A loop cysteine, one of a closely spaced pair of the kind that often holds zinc, is the most distinctive residue of this site. The target is a ClpX-type ZB domain-containing protein from Actinomycetes, and the binder is a nanobody. Every structure and binding outcome here is a computer prediction, not a measurement.

Target sequence: MVTRHGKICSFCGEPGSKDLQLIGGLGAQVCVTCIDDFHAIVHDEEKRAEAKGTFPWETMSDAEVLATLPQIMASAEQNTAFAHEWVDLLRERNISWAEIGRTLGVSRQAAWERFARKGGDKSESA

Starting nanobody: EVQLLESGGGEVQPGGSLRLSCAASGFAILGSFMSWYRQAPGKQREWVSTIQGGDEKVYAESVKGRFTISRDNAKNTLYLQMSSLRAEDTAVYYCAKQHPGLGGGGLGYISWGQGTLVTVKP

In silico complex, binder last:
Amino acid sequence: MVTRHGKICSFCGEPGSKDLQLIGGLGAQVCVTCIDDFHAIVHDEEKRAEAKGTFPWETMSDAEVLATLPQIMASAEQNTAFAHEWVDLLRERNISWAEIGRTLGVSRQAAWERFARKGGDKSESA
Amino acid sequence: EVQLLESGGGEVQPGGSLRLSCAASGFAILGSFMSWYRQAPGKQREWVSTIQGGDEKVYAESVKGRFTISRDNAKNTLYLQMSSLRAEDTAVYYCAKQHPGLGGGGLGYISWGQGTLVTVKP
Repeated sequence: MVTRHGKICSFCGEPGSKDLQLIGGLGAQVCVTCIDDFHAIVHDEEKRAEAKGTFPWETMSDAEVLATLPQIMASAEQNTAFAHEWVDLLRERNISWAEIGRTLGVSRQAAWERFARKGGDKSESA
Repeated sequence: EVQLLESGGGEVQPGGSLRLSCAASGFAILGSFMSWYRQAPGKQREWVSTIQGGDEKVYAESVKGRFTISRDNAKNTLYLQMSSLRAEDTAVYYCAKQHPGLGGGGLGYISWGQGTLVTVKP
């Protein structure tokens, strides 16, 4: 599980720290360095034009693409941890597993199996 | 304005060592995707090494075990320590910063330094 101290920037992979604060969204995190880069790009017509339109791997060697995979996986795990926290909040507010499942387009059982914590909220019917 | 200034190139005998530096200004290297590339005469620019978030370091196979990338975030400087140099390492070495792209998670353009020449004498 990713803790507040273990969170990483979803855009560059850098861990958060007192010297590099992160801002969160729907599970994704962005560091202030990345924010500054985004701001500069969107407010400069030439930089906007240069930033358009290619997938990142078009400029990367096979070795670079492969080496990036662990950080992509860490970002995915971070979003998954956030989803668990979100579901925990819903359960604390007495939203049933059936309602959570319906919202996600899965069965009540599937929602319970995916999100119920071992030794915690084990009520499948609730 | 993003600026990258390489230094530390020069002539060296085979088996020798050099340390390249890249002084960055206009942005923080902490939180940036930083790389070294090189271009030998008459050849395409090739990737050498990248330092990623969390100080993860990756290398091209041709330099693995001989080159070490590092950074000093307080000095805003990227380094490349080169050891056991060979004639085929002769090239202009470039520091690079990858910028974010628009359009759904793409990577954008790269900012390049002016380069520093490394010559390994035959």

Each candidate is compared with the parent, the best design so far. Substitutions are always in the nanobody, which is numbered sequentially rather than by an antibody scheme.

Do L102M and Y109D, both in CDR3, raise predicted binding? The starting parent has no reliable pose, so the contacts of its residues are unknown. The pair lowers predicted binding, and the candidate offers no trustworthy pose to explain why.

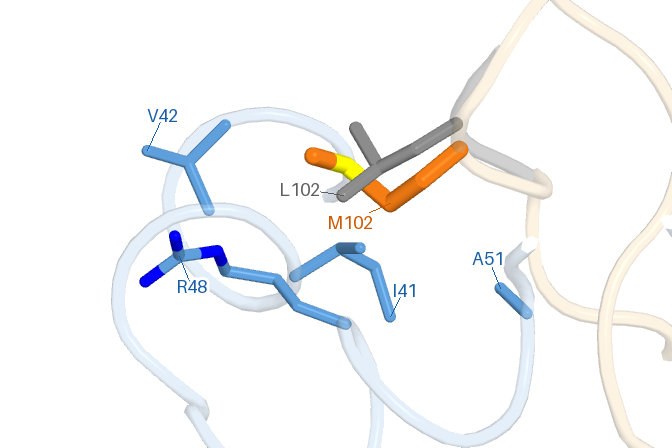
L102M, with the old side chain gray, the new one orange, and target I41, V42, R48 and A51 blue. The close-ups each come from a single predicted structure, whose polar contacts are dashed; only those that persist from model to model count as bonds in the text.

What is the net effect of replacing two glycines, through G54L in CDR2 and G106F in CDR3? Modelled binding is about the same. The added hydrophobic bulk leaves the pose unsettled.

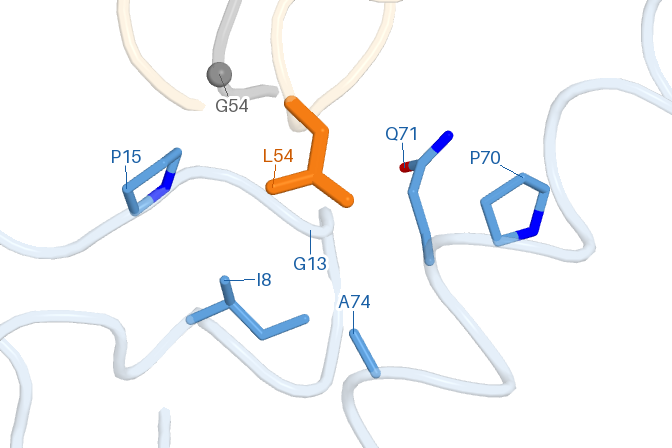
G54L beside target G13, P15 and Q71.

Does affinity improve with G31Q in CDR1 and G106I in CDR3? No, predicted affinity drops. Both loops lose a flexible glycine, but there are no dependable contacts to interpret.

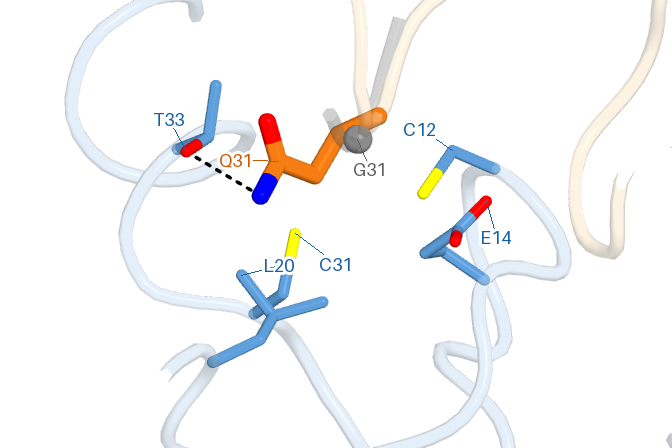
G31Q with target C12, E14, L20 and T33.

Can S32Y in CDR1, paired with Y109D, raise binding? The prediction is that it lowers it. The pose stays uncertain, though both candidates carrying Y109D have now lost ground, which casts suspicion on the aspartate.

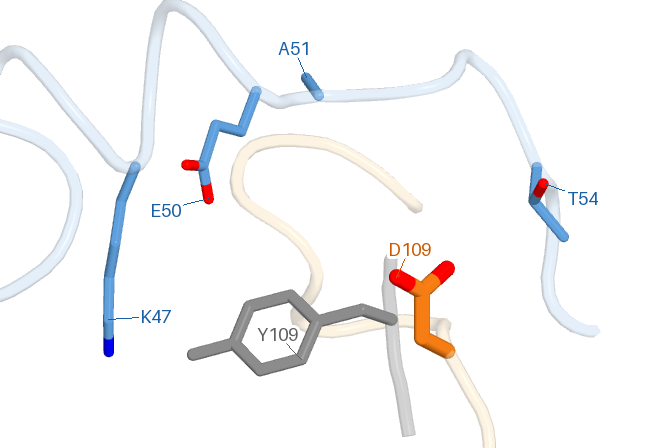
Y109D near target K47, E50, A51 and T54.

What comes of L30I, which shifts the branch point of a CDR1 side chain? There is no net effect on computed binding, and the parent stays. I30 does settle against target E14 and L20, with a backbone hydrogen bond to T33, but these contacts bring no clear advantage.

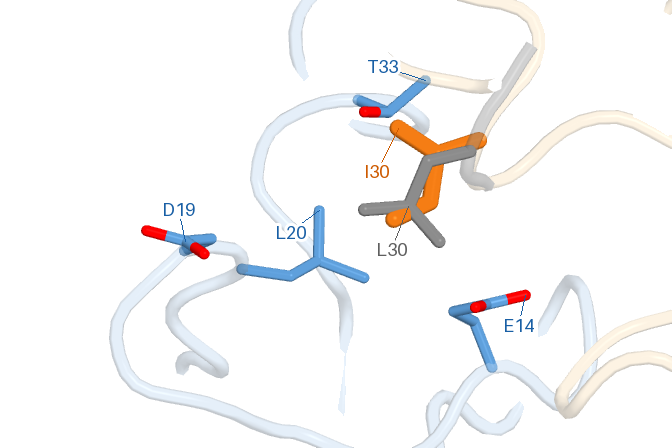
L30I with target E14, D19, L20 and T33.

Would G31Y alone, in the same loop, improve affinity? No, expected affinity falls. A large ring may fit poorly in place of glycine, although the pose is too doubtful to confirm that.

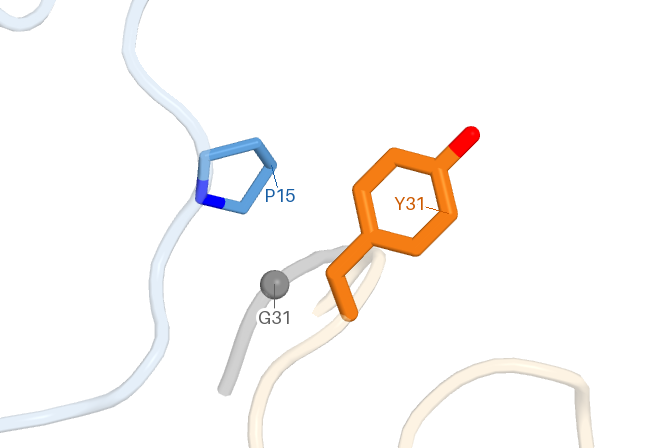
G31Y near target P15, with the old binder overlaid on the new pose.

Do L30F in CDR1 and E56T in CDR2 raise binding? They don't; predicted binding is flat. Adding a ring and removing a negative charge leaves the nanobody without a convincing placement.

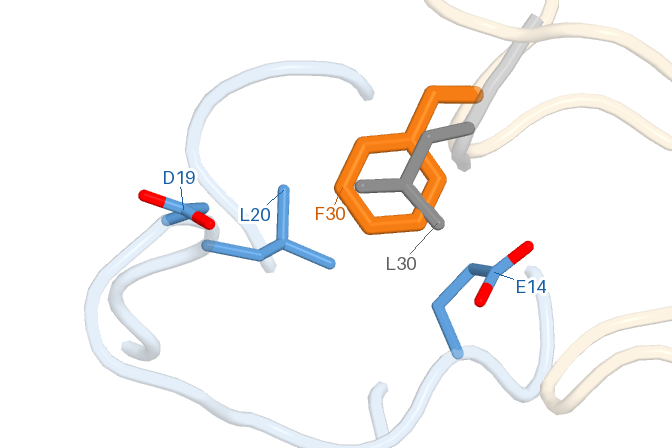
L30F beside target E14, D19 and L20.

What is the net result of G31F in CDR1 with L102D in CDR3? It is a loss in modelled binding. With the pose unresolved, the effects of the new ring and the new charge cannot be separated.

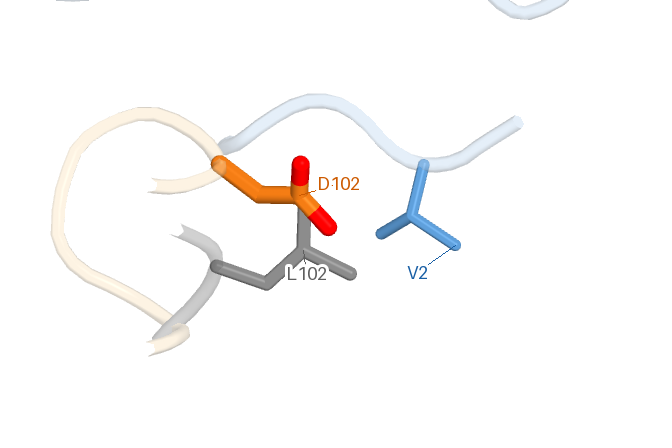
L102D near target V2, with the old binder overlaid on the new pose.

Does Q98R, replacing a neutral CDR3 glutamine whose contacts are unknown, improve affinity? Yes, predicted affinity improves, and this candidate becomes the parent. In a now well-defined pose, R98 forms a salt bridge with target E64, rests against T59 and hydrogen bonds to that threonine's side chain and backbone. Arginine's reach, charge and multiple hydrogen bond donors probably anchor the loop.

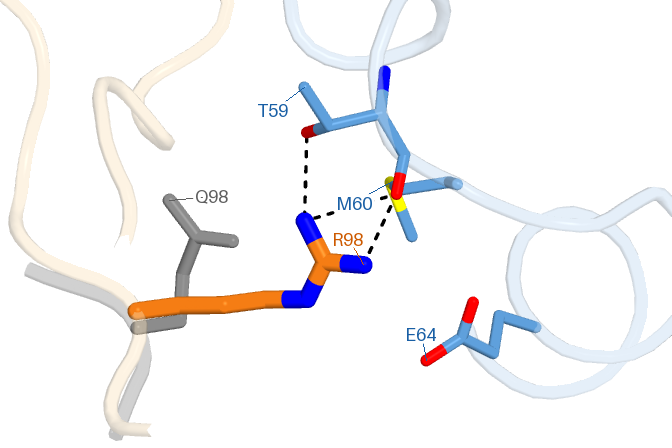
Q98R with target T59, M60 and E64.

In CDR2, the backbone of G53 hydrogen bonds to target Q71. Does G53Y raise binding? It doesn't; computed binding falls. The tyrosine lies against target C12, G13 and Q71, but the hydrogen bond disappears and the nanobody's F33 loses contact with C12. The ring seems to obstruct a close approach that glycine allows.

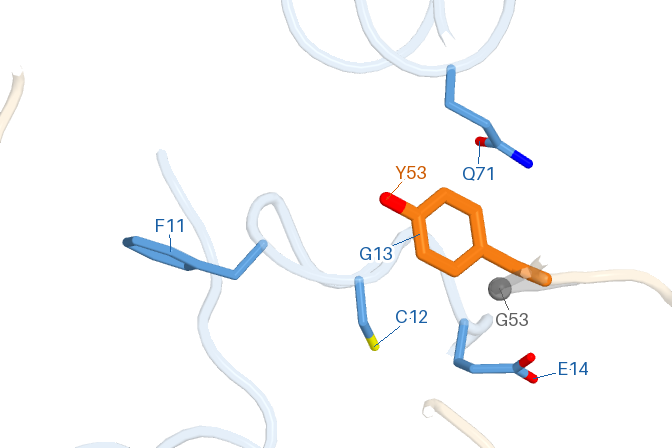
G53Y beside target C12, G13 and Q71.

The neighboring G54 makes a backbone hydrogen bond to target E14, while the nanobody's R98 holds target T59 and E64. What is the net effect of G54S with R98N? Predicted binding suffers a large loss, and no reliable pose remains. Asparagine is probably too short to replace arginine and lacks its charge, though the serine may share the blame.

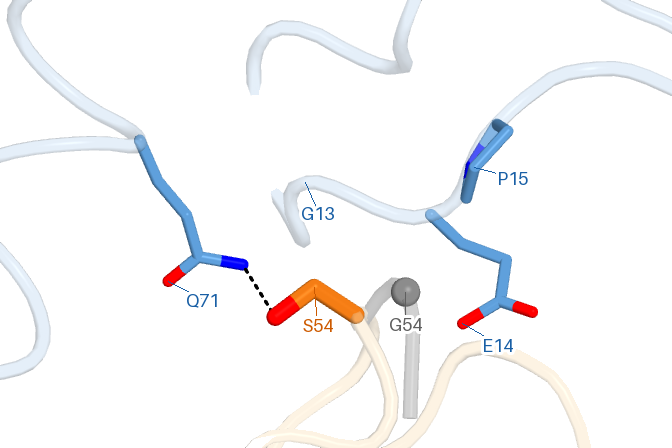
G54S with target G13, E14, P15 and Q71.

In CDR1, G31 only grazes target C12, E14, T33 and C34, and S35 just brushes target E64. Would G31Q with S35T improve affinity? No, modelled affinity drops. Q31 packs against target E14, L20 and T33 and hydrogen bonds to T33, while the nanobody's T35 stays peripheral. Its L30, however, loses hold of L20 and T33, so glutamine appears to gain contacts at a neighbor's expense.

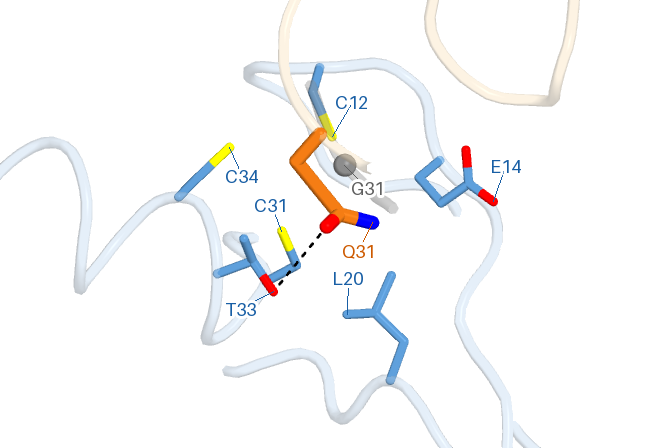
G31Q among target E14, L20, T33 and C34.

P100 in CDR3 sits against the helical target residues D37, F38 and I41. Does P100G raise binding? It does in the prediction, giving a new parent. The G100 backbone hydrogen bonds to D37, and the nanobody's H99 now packs there too. Its Q52 and R98 gain hydrogen bonds to target Q71 and the P56 backbone respectively, although L102 leaves target I41, R48 and A51. Glycine offers flexibility and a backbone NH that proline lacks, which plausibly suits the aspartate.

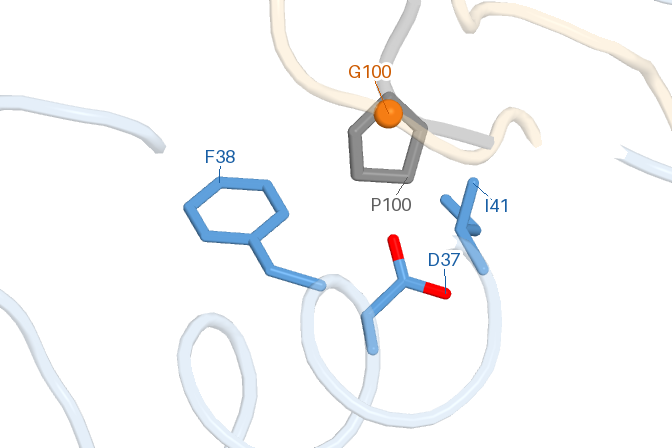
P100G beside target D37, F38 and I41.

Further along CDR3, Y109 leans on target I41, K47 and A51. What does Y109E do overall? It causes a large loss in expected binding. The glutamate scarcely reaches target E50 and T54. The nanobody's W47 and T50 lose their hydrogen bonds to target E64, although its Y37 gains one. Losing the ring's packing, perhaps along with repulsion from E50, likely shifts the interface, consistent with the Y109D candidates.

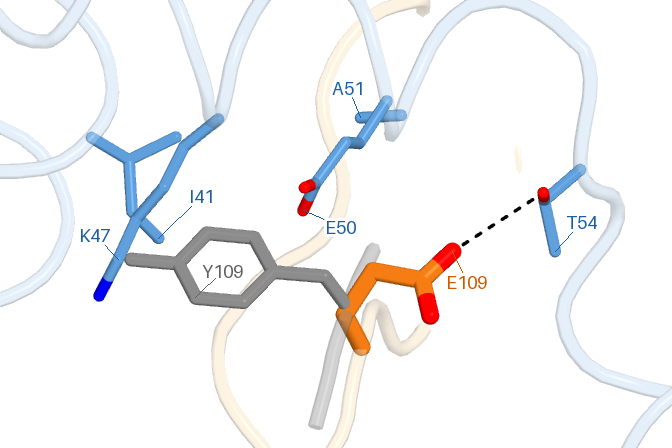
Y109E with target I41, K47, E50, A51 and T54.

F33 in CDR1 contacts target C12, and E56 in CDR2 skims target Q71. Do F33W and E56V improve affinity? Yes, predicted affinity rises, and both pass into the parent. W33 keeps the C12 contact, hydrogen bonds to that cysteine's backbone and reaches target M60 and T68. V56 still hardly meets Q71. Tryptophan's larger ring and NH donor are the likelier explanation, but neither substitution is tested alone.

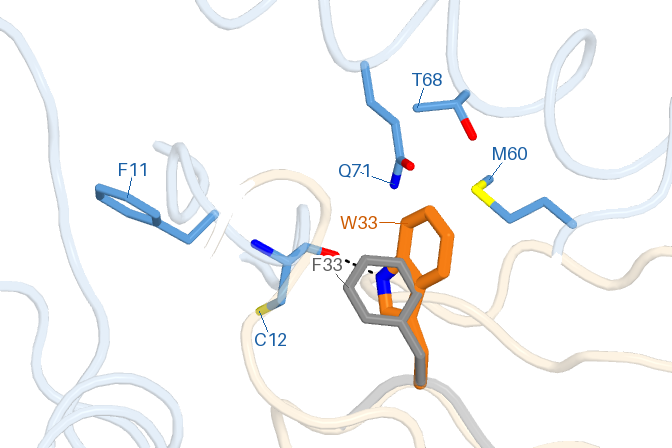
F33W among target C12, M60 and T68.

In CDR3, R98 now hydrogen bonds to target P56 and T59, and L107 rests on target A51. Does R98I with L107I raise binding? No, it lowers computed binding. I98 makes no lasting contact and I107 only grazes A51. New packing elsewhere, including the nanobody's L102 on target T68, apparently cannot compensate, and its Q52 also loses the bond to Q71.

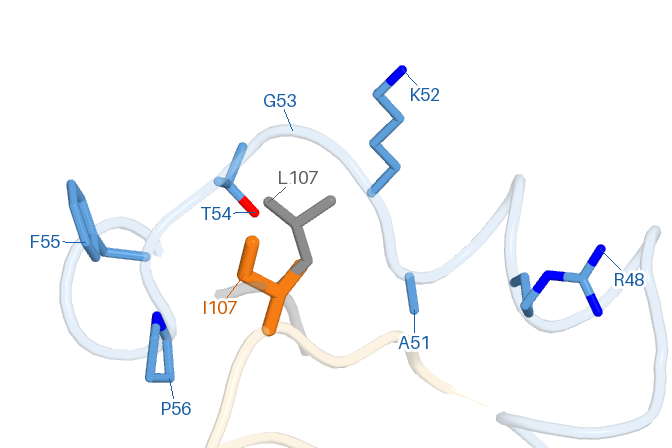
L107I near target R48, A51, T54 and P56.

What is the net effect of R98L alone, replacing the same partner of target P56 and T59? It is a loss in predicted binding. Leucine finds no stable contact, even as the nanobody's V58 and Y109 gain packing on target E64 and A51. This suggests that the position needs arginine's polar tip more than hydrophobic bulk.

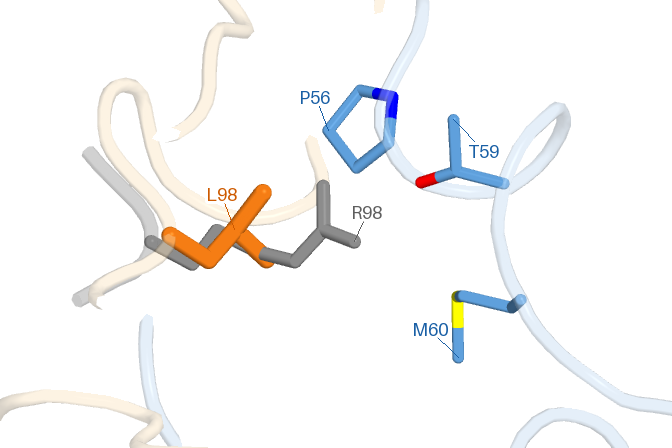
R98L with target P56, T59 and M60.

The highest-ranked design carries F33W, E56V, Q98R and P100G. It has a confidently modelled interface and is predicted to bind far better than the start.

Final nanobody: EVQLLESGGGEVQPGGSLRLSCAASGFAILGSWMSWYRQAPGKQREWVSTIQGGDVKVYAESVKGRFTISRDNAKNTLYLQMSSLRAEDTAVYYCAKRHGGLGGGGLGYISWGQGTLVTVKP

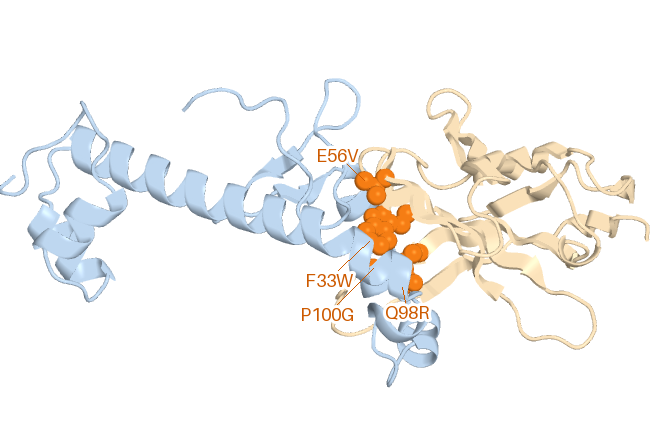
The final complex, with the target pale blue, the binder pale orange and side chains that differ from the start as orange spheres.

For this target, the predictions favor well-placed hydrogen bond donors surrounded by packing. In CDR3, that means arginine at 98 for target P56 and T59, and glycine at 100, which joins K97 and H99 around target D37. Tyrosine at 109 lies against target K47 and E50, while leucines at 102 and 107 cover target M60 and A51.

Around the cysteine loop, they favor tryptophan at 33, tested only alongside valine at 56, and glycines at 53 and 54, whose backbones bond to target C12, Q71 and E14. The nanobody's L30 covers target E14, D19 and L20, and its framework R71 forms a salt bridge with E14. Its W47 and T50 hold target E64, and Q52 bonds to target Q71.

The changes to avoid, on these predictions, are shorter or hydrophobic side chains at 98, acidic ones at 109, and bulk in place of the glycines at 31 and 53, where new contacts can displace those a neighbor already makes.